The surface covered by this antibody Fv lay on an mRNA interferase of the RelE/StbE family from a Methanofollis species. It comprised the target's N-terminal strand, the face of a neighbouring helix and a loop leading into a second strand.

Target sequence: MIWRIVITPGAERDFTRFQLHEKQRIKNRLYQLAEEPHPRRHLKKLKGHQDSPLYSLRVGRFRILLALEDDTLVIIVIEIGDRRNIYKSY

Starting Fv: VH: EVQLVESGGGLVKPGGSLKLSCAASGFTFSDYHMSWVRQTPEKRLEWVATISAGGGNTRYPDSVKGRFTISRDNAKNSLYLQMSSLRSEDTAMYYCARFPTGTLNGDIRNYWGQGTSVTVSS VL: EIVLTQSPALMAASPGEKVTITCSVSLSITSSGLFWYQQKSETSPKPWIYGASKLESGVPVRFSGSGSGTSYSLTISSMEAEDAATYYCQQLYDYPLTFGGGTKLEIK

Modelled complex:
Amino acid sequence: MIWRIVITPGAERDFTRFQLHEKQRIKNRLYQLAEEPHPRRHLKKLKGHQDSPLYSLRVGRFRILLALEDDTLVIIVIEIGDRRNIYKSY
Amino acid sequence: EVQLVESGGGLVKPGGSLKLSCAASGFTFSDYHMSWVRQTPEKRLEWVATISAGGGNTRYPDSVKGRFTISRDNAKNSLYLQMSSLRSEDTAMYYCARFPTGTLNGDIRNYWGQGTSVTVSS
Amino acid sequence: EIVLTQSPALMAASPGEKVTITCSVSLSITSSGLFWYQQKSETSPKPWIYGASKLESGVPVRFSGSGSGTSYSLTISSMEAEDAATYYCQQLYDYPLTFGGGTKLEIK
């Protein structure tokens, strides 16, 4: 199955803090995830929201907060955090 | 406005090679997967190749696998199709297309160029 | 491989007639992955309907798209001469990406 990626305004703002090669690395990993038949197999499910589960994808020193919409095959990028600033991590 | 302009088509003998180009404008090229599609003289539409936005993943149908290579240069907003070992059944109009497969920002619209003609004949 | 079967392959309609063109999909897909194209003689295929039901900019409102799962259709509520064309469906649900064989629609 082929998923689409949607970047929220918040995640777009998060991108502005990163170097070009870091943005490209994150985007490339997201593209790979979008073409996985079973993207959840590569994700860590986060506690707390049973009806609207959130997931985490790790890309080097970055964490990416995701939601998945199965009915439309959309991966929603909610936030991107730098692990070195862990006080804001999920 | 999204624009895709193909070039490089022509007449080539069986077994020959040809490289097609597509110039893209009106969008952030590096954010989108890009594809080639062809239309045969019988008017059949066939997908030919897809390359991921970053260039790291390529996909082909069995009919062209091993003979065609899709590539891109994101600095030049350009997409390429290197065709080799050409056969008469490769005769078609070749289109550059942006399909919403694995795209960022959720645009689910398709965009096509005007096409470039490839004829493979003795 | 997901096979798209269009029906009919060829049809004609008088001005004002309702036209329905079908696209049968060999396995269930999401409607977001189903697309329609209009192609007139000597031009490239033109995106017409996206996500099964959304009209592209400039497409007359007499056109509509519907369906889900394995069955999709393009409908013209009242045929006009300019609607004479070949219509193709396409799926972007899974690789290999595939197209229907086309429906040639003629004006009587």

All structures and outcomes described here were computed, and none was measured in an experiment. Residues are numbered sequentially along each chain. HC and LC mark the binder's heavy and light chains, and unprefixed residues belong to the target.

At the start, CDR-H3 ran along the N-terminal strand, CDR-H1 and CDR-H2 faced the helix around Y31 and E35, and the light chain covered M1, I2 and L73. Each mutant was made from the working design, the best so far, and compared with it.

## Mutant 1: HC D31→W + HC L104→F

Predicted binding was weaker with this pair. HC D31 in CDR-H1 had formed a salt bridge with K27 and a backbone hydrogen bond to Y31, while HC L104 in CDR-H3 had nestled among I5, I7, K27 and Y31. The mutant could not be placed reliably, so lost charge pairing and crowding both remained possible causes.

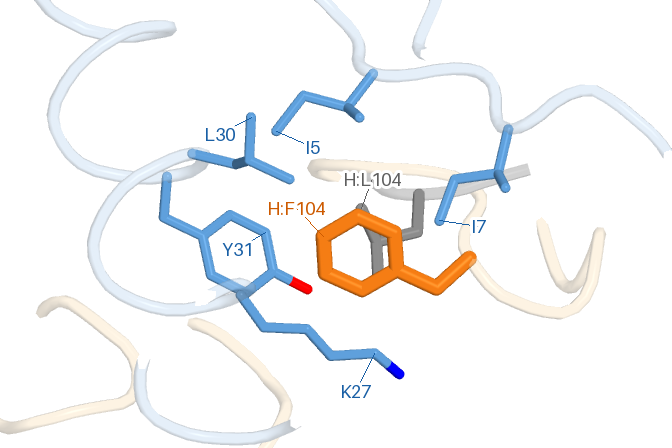
HC L104→F near I5, I7, K27 and Y31, with the old side chain gray, the new one orange and target residues blue. Here and below, any dashes link polar atoms that lie close in one sampled model; a bond that most other predictions lack is treated as absent in the text.

## Mutant 2: HC G102→L + LC Y93→W

These mutations gave a large predicted loss. HC G102 in CDR-H3 had only grazed the strand and helix. LC Y93 in CDR-L3 had rested on M1 and L73 and paired its backbone with I2. No dependable binding arrangement emerged, perhaps because one of the larger side chains lacked room.

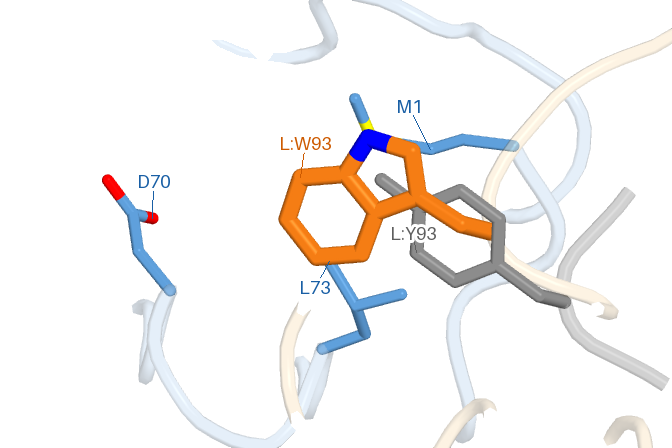
LC Y93→W beside M1, D70 and L73.

## Mutant 3: HC D31→L + HC H33→R

This CDR-H1 mutant underperformed badly in silico. Leucine removed the charge that had paired with K27, and arginine replaced a histidine that lay against Y31 and hydrogen-bonded to E35. Arginine could in principle pair with E35, but the modelled complex was too uncertain to show it.

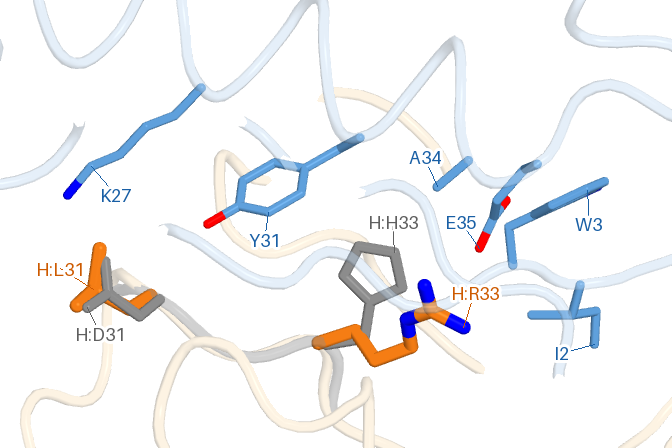
HC D31→L + HC H33→R overlaid on the earlier pose, near K27, Y31 and E35.

## Mutant 4: HC G102→P + LC L97→E

Predicted affinity was much lower here. Both original residues had made only glancing contacts, LC L97 of CDR-L3 with I2, and the mutant had no trustworthy pose. Proline may have distorted CDR-H3, or glutamate may have brought charge into nonpolar surroundings.

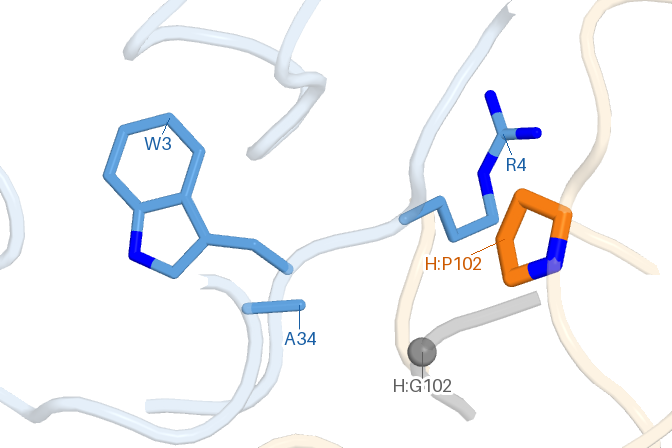
HC G102→P overlaid on the earlier pose, near W3, R4 and A34.

## Mutant 5: HC G54→P

This CDR-H2 mutation was predicted to be neutral. Glycine had scarcely reached N28 and Y31, whereas proline packed against both. The added contact brought no evident benefit, and the starting Fv remained the working design.

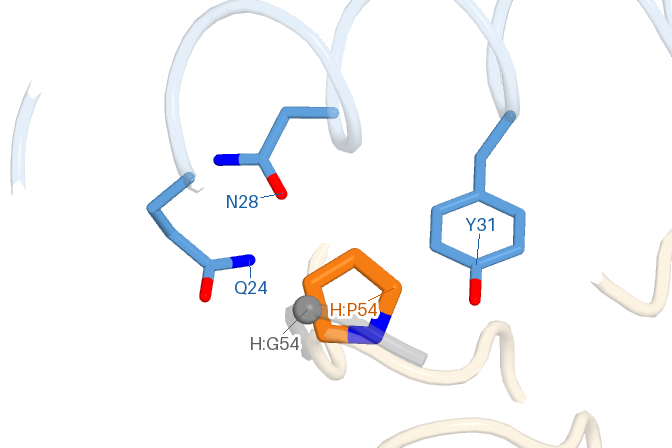
HC G54→P facing Q24, N28 and Y31.

## Mutant 6: HC G54→T + HC T101→V

The pair produced a predicted gain and became the working design. HC T54 now leaned on Y31, and HC V101 in CDR-H3 kept threonine's contact with I2, although HC D31 lost its backbone hydrogen bond to Y31. Exchanging a hydroxyl for a methyl plausibly suited the nonpolar I2, but neither mutation was tested alone.

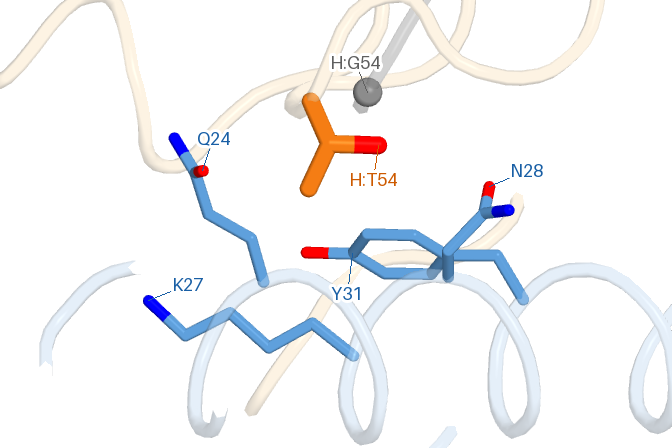
HC G54→T beside Q24, K27, N28 and Y31.

## Mutant 7: LC S32→F + LC Y93→F

Together these were predicted to be deleterious. LC S32 in CDR-L1 had no consistent contact in the working design, and its replacement packed on T72. LC F93 retained tyrosine's contacts with M1, L73 and the I2 backbone. The contacts therefore did not explain the result.

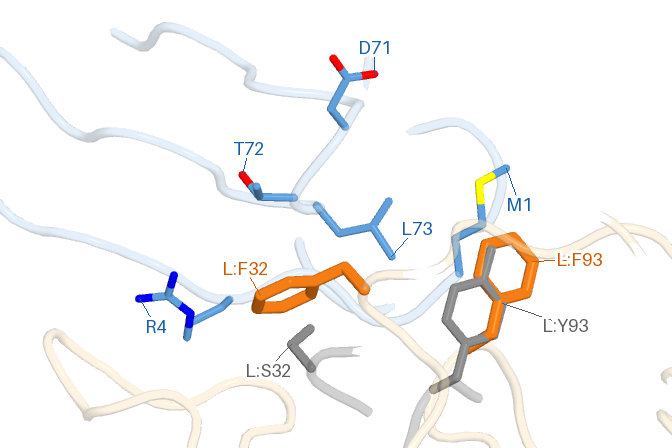
LC S32→F + LC Y93→F near M1, T72 and L73.

## Mutant 8: HC L104→F + LC Y95→R

Predicted binding was far weaker with these two changes. LC Y95 in CDR-L3 had packed against I2 and E35 and hydrogen-bonded to the latter, while HC L104 had occupied the patch between strand and helix. Although arginine complemented the charge of E35, no credible pose was found, and the two effects could not be separated.

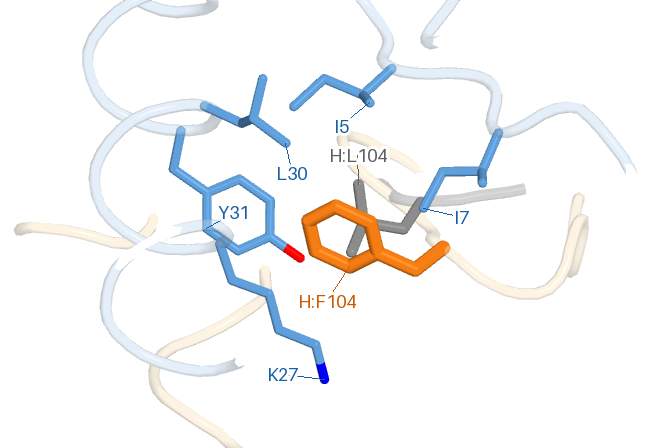
HC L104→F among I5, I7, K27, L30 and Y31.

## Mutant 9: HC T103→F

This single mutant outperformed the working design in silico and replaced it. Threonine had contributed a backbone hydrogen bond with I5, whereas phenylalanine packed against I5, I7 and Y31. HC T54 gained contact with Q24, and the HC P100 backbone bonded to R4, which HC I108 no longer touched.

CDR-H3 appeared to have shifted, since HC G102 and HC L104 now made the backbone bonds to I5. The nonpolar patch thus accepted an aromatic ring from HC position 103, and covering it this way probably accounted for the improvement.

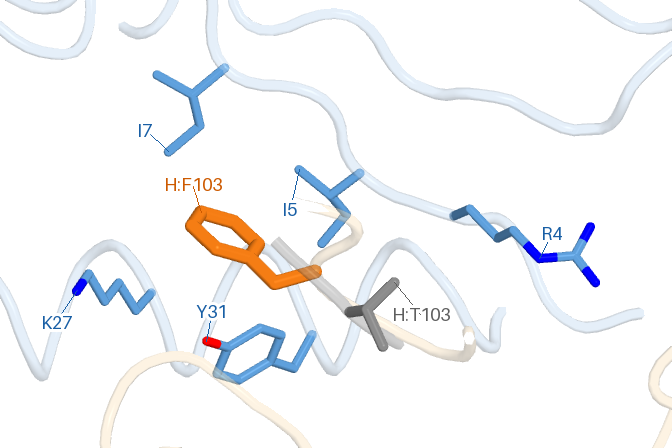
HC T103→F near I5, I7, K27 and Y31.

## Mutant 10: HC A53→T + HC L104→I

A large predicted loss followed these modest substitutions. HC T53 in CDR-H2 packed on Y31 as alanine had, and HC I104 kept leucine's contacts with R4 and the I5 backbone while adding V6. However, HC T54 lost Q24, and LC Y95 no longer packed on E35. Branching close to the backbone at either site may have disturbed the wider fit.

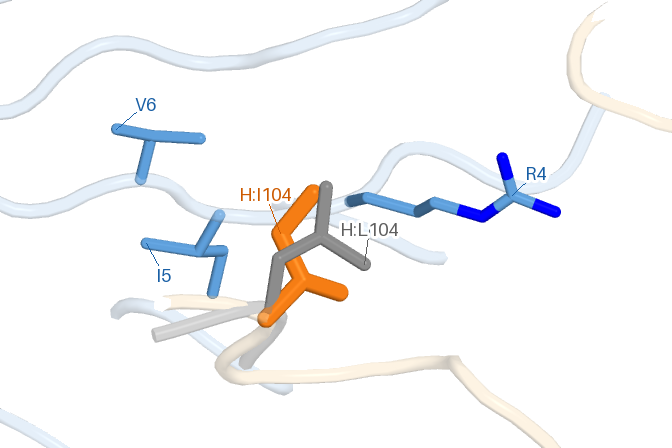
HC L104→I alongside R4, I5 and V6.

## Mutant 11: LC Y95→Q

On its own, this mutation was predicted to be strongly deleterious. Tyrosine had both packed against I2 and E35 and hydrogen-bonded to E35, and without it the pose was unreliable. Glutamine, like the arginine tried earlier, can donate hydrogen bonds, which suggested that the ring's shape and packing mattered.

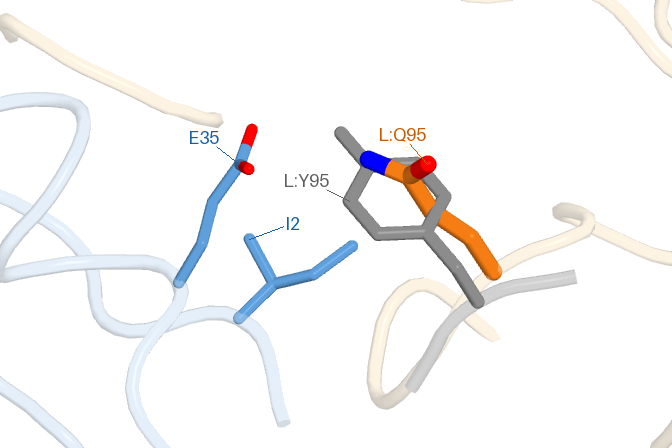
LC Y95→Q next to I2 and E35.

## Mutant 12: HC G102→R

Predicted affinity fell sharply with this change. Glycine had paired its backbone with I5, and the arginine mutant had no convincing pose. Considered with the leucine and proline mutants, this implied a need for glycine's small size or backbone freedom.

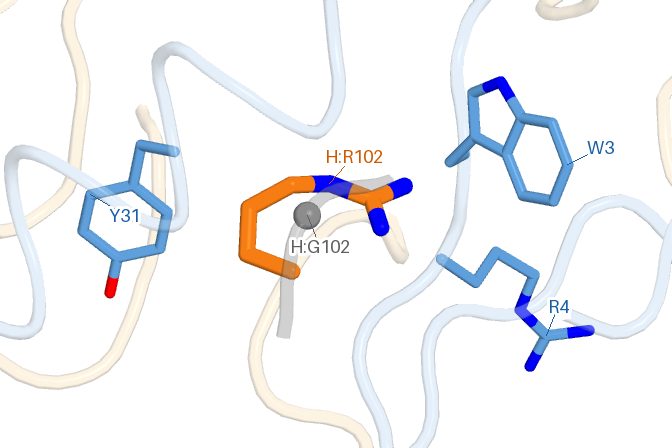
HC G102→R near W3, R4 and Y31.

## Mutant 13: HC G102→I + LC Y95→D

This combination fell far short of the working design in silico. It replaced both the glycine bonded to I5 and the tyrosine spanning I2 and E35, leaving the complex poorly defined. Crowding at the strand or loss of the ring could have sufficed, and aspartate may also have repelled E35.

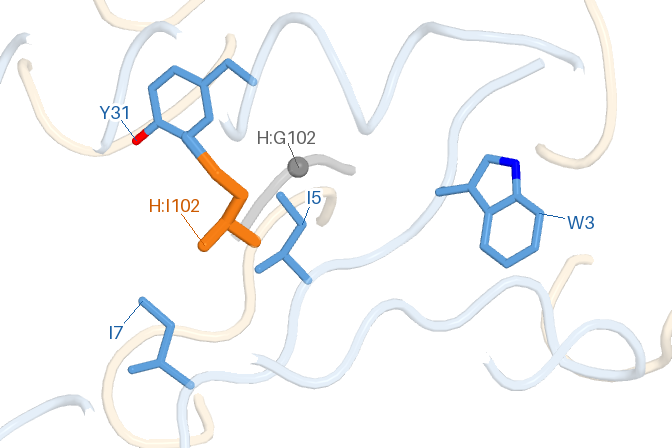
HC G102→I among W3, I5, I7 and Y31.

## Mutant 14: LC T30→R + LC D94→E

Predicted binding was stronger, and both mutations were carried forward. LC R30 in CDR-L1 kept threonine's packing on L73 and reached the D70 backbone with a hydrogen bond. In CDR-L3, LC E94 merely brushed M1 and I2, where aspartate had packed on M1 and bonded to its backbone. A long, positive side chain plausibly suited the acidic D70–D71 loop, although its contribution was not isolated.

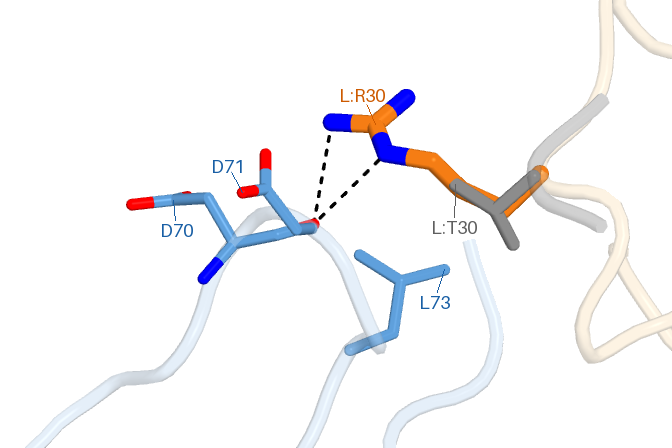
LC T30→R beside D70, D71 and L73.

## Mutant 15: HC F103→I + LC G33→Q

Predicted affinity was essentially unchanged, so the working design stood. Isoleucine covered I5, I7, K27 and Y31, as phenylalanine by then did. LC Q33 in CDR-L1 bonded to the I2 backbone, where glycine had only skimmed R4. Meanwhile HC L104 lost its packing on V6, and HC N105 its packing on I7, so gains and losses may have cancelled.

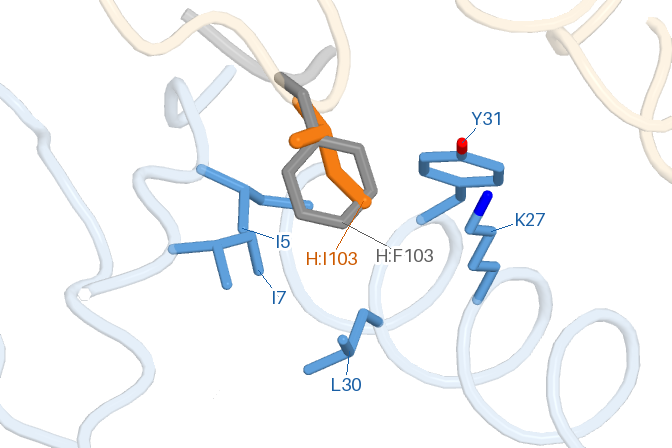
HC F103→I among I5, I7, K27, L30 and Y31.

## Mutant 16: HC A53→S + LC S32→G

These small changes were predicted to be highly deleterious. HC S53 traded alanine's packing on Y31 for a hydrogen bond. LC G32 lost the bond that serine was now making to the T72 backbone and only brushed R4, and LC Y95 lost its bond to E35. The new polar contact apparently did not compensate.

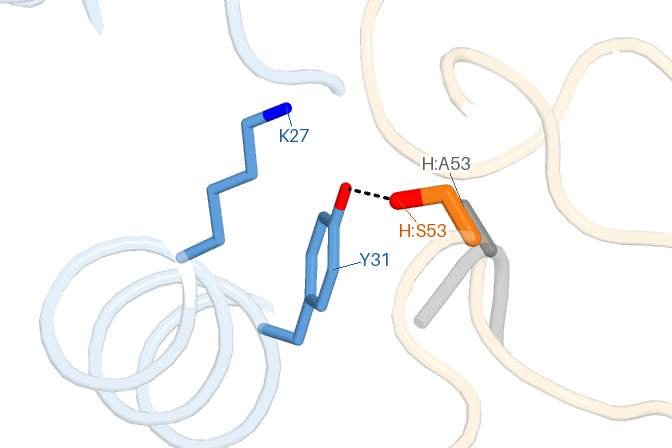
HC A53→S facing K27 and Y31.

## The resulting design

The best design overall was mutant 14, which carried HC G54→T + HC T101→V + HC T103→F + LC T30→R + LC D94→E. Its predicted binding was far stronger than that of the starting Fv, and its interface was modelled with moderate confidence.

Final Fv: VH: EVQLVESGGGLVKPGGSLKLSCAASGFTFSDYHMSWVRQTPEKRLEWVATISATGGNTRYPDSVKGRFTISRDNAKNSLYLQMSSLRSEDTAMYYCARFPVGFLNGDIRNYWGQGTSVTVSS VL: EIVLTQSPALMAASPGEKVTITCSVSLSIRSSGLFWYQQKSETSPKPWIYGASKLESGVPVRFSGSGSGTSYSLTISSMEAEDAATYYCQQLYEYPLTFGGGTKLEIK

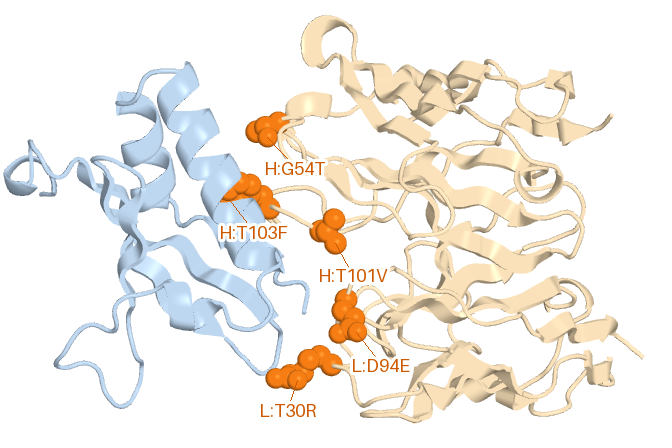
The whole final complex, with the target pale blue, the binder pale orange and side chains that differ from the start as orange spheres.

The predictions favored a sizeable nonpolar side chain at HC position 103, covering I5, I7, K27 and Y31. Phenylalanine served, as did isoleucine in a double mutant. On either side, HC G102 and HC L104 paired their backbones with I5. Along the helix, HC H33, HC S52 and HC A53 packed on Y31, HC T54 bonded to N28, and HC R59 formed a salt bridge with E35. The favored light chain had tyrosine at LC 95 for I2 and E35, tyrosine at LC 93 for M1 and L73, and hydrogen-bond donors at LC 30 and LC 32 for the backbone of the D70–T72 loop.

The changes most clearly disfavored were giving HC G102 a side chain and replacing LC Y95 with a nonaromatic polar residue. Mutations at HC D31, HC H33, HC A53, HC L104, LC S32, LC Y93 and LC L97 also accompanied predicted losses, but only in pairs, so the case against each was less certain.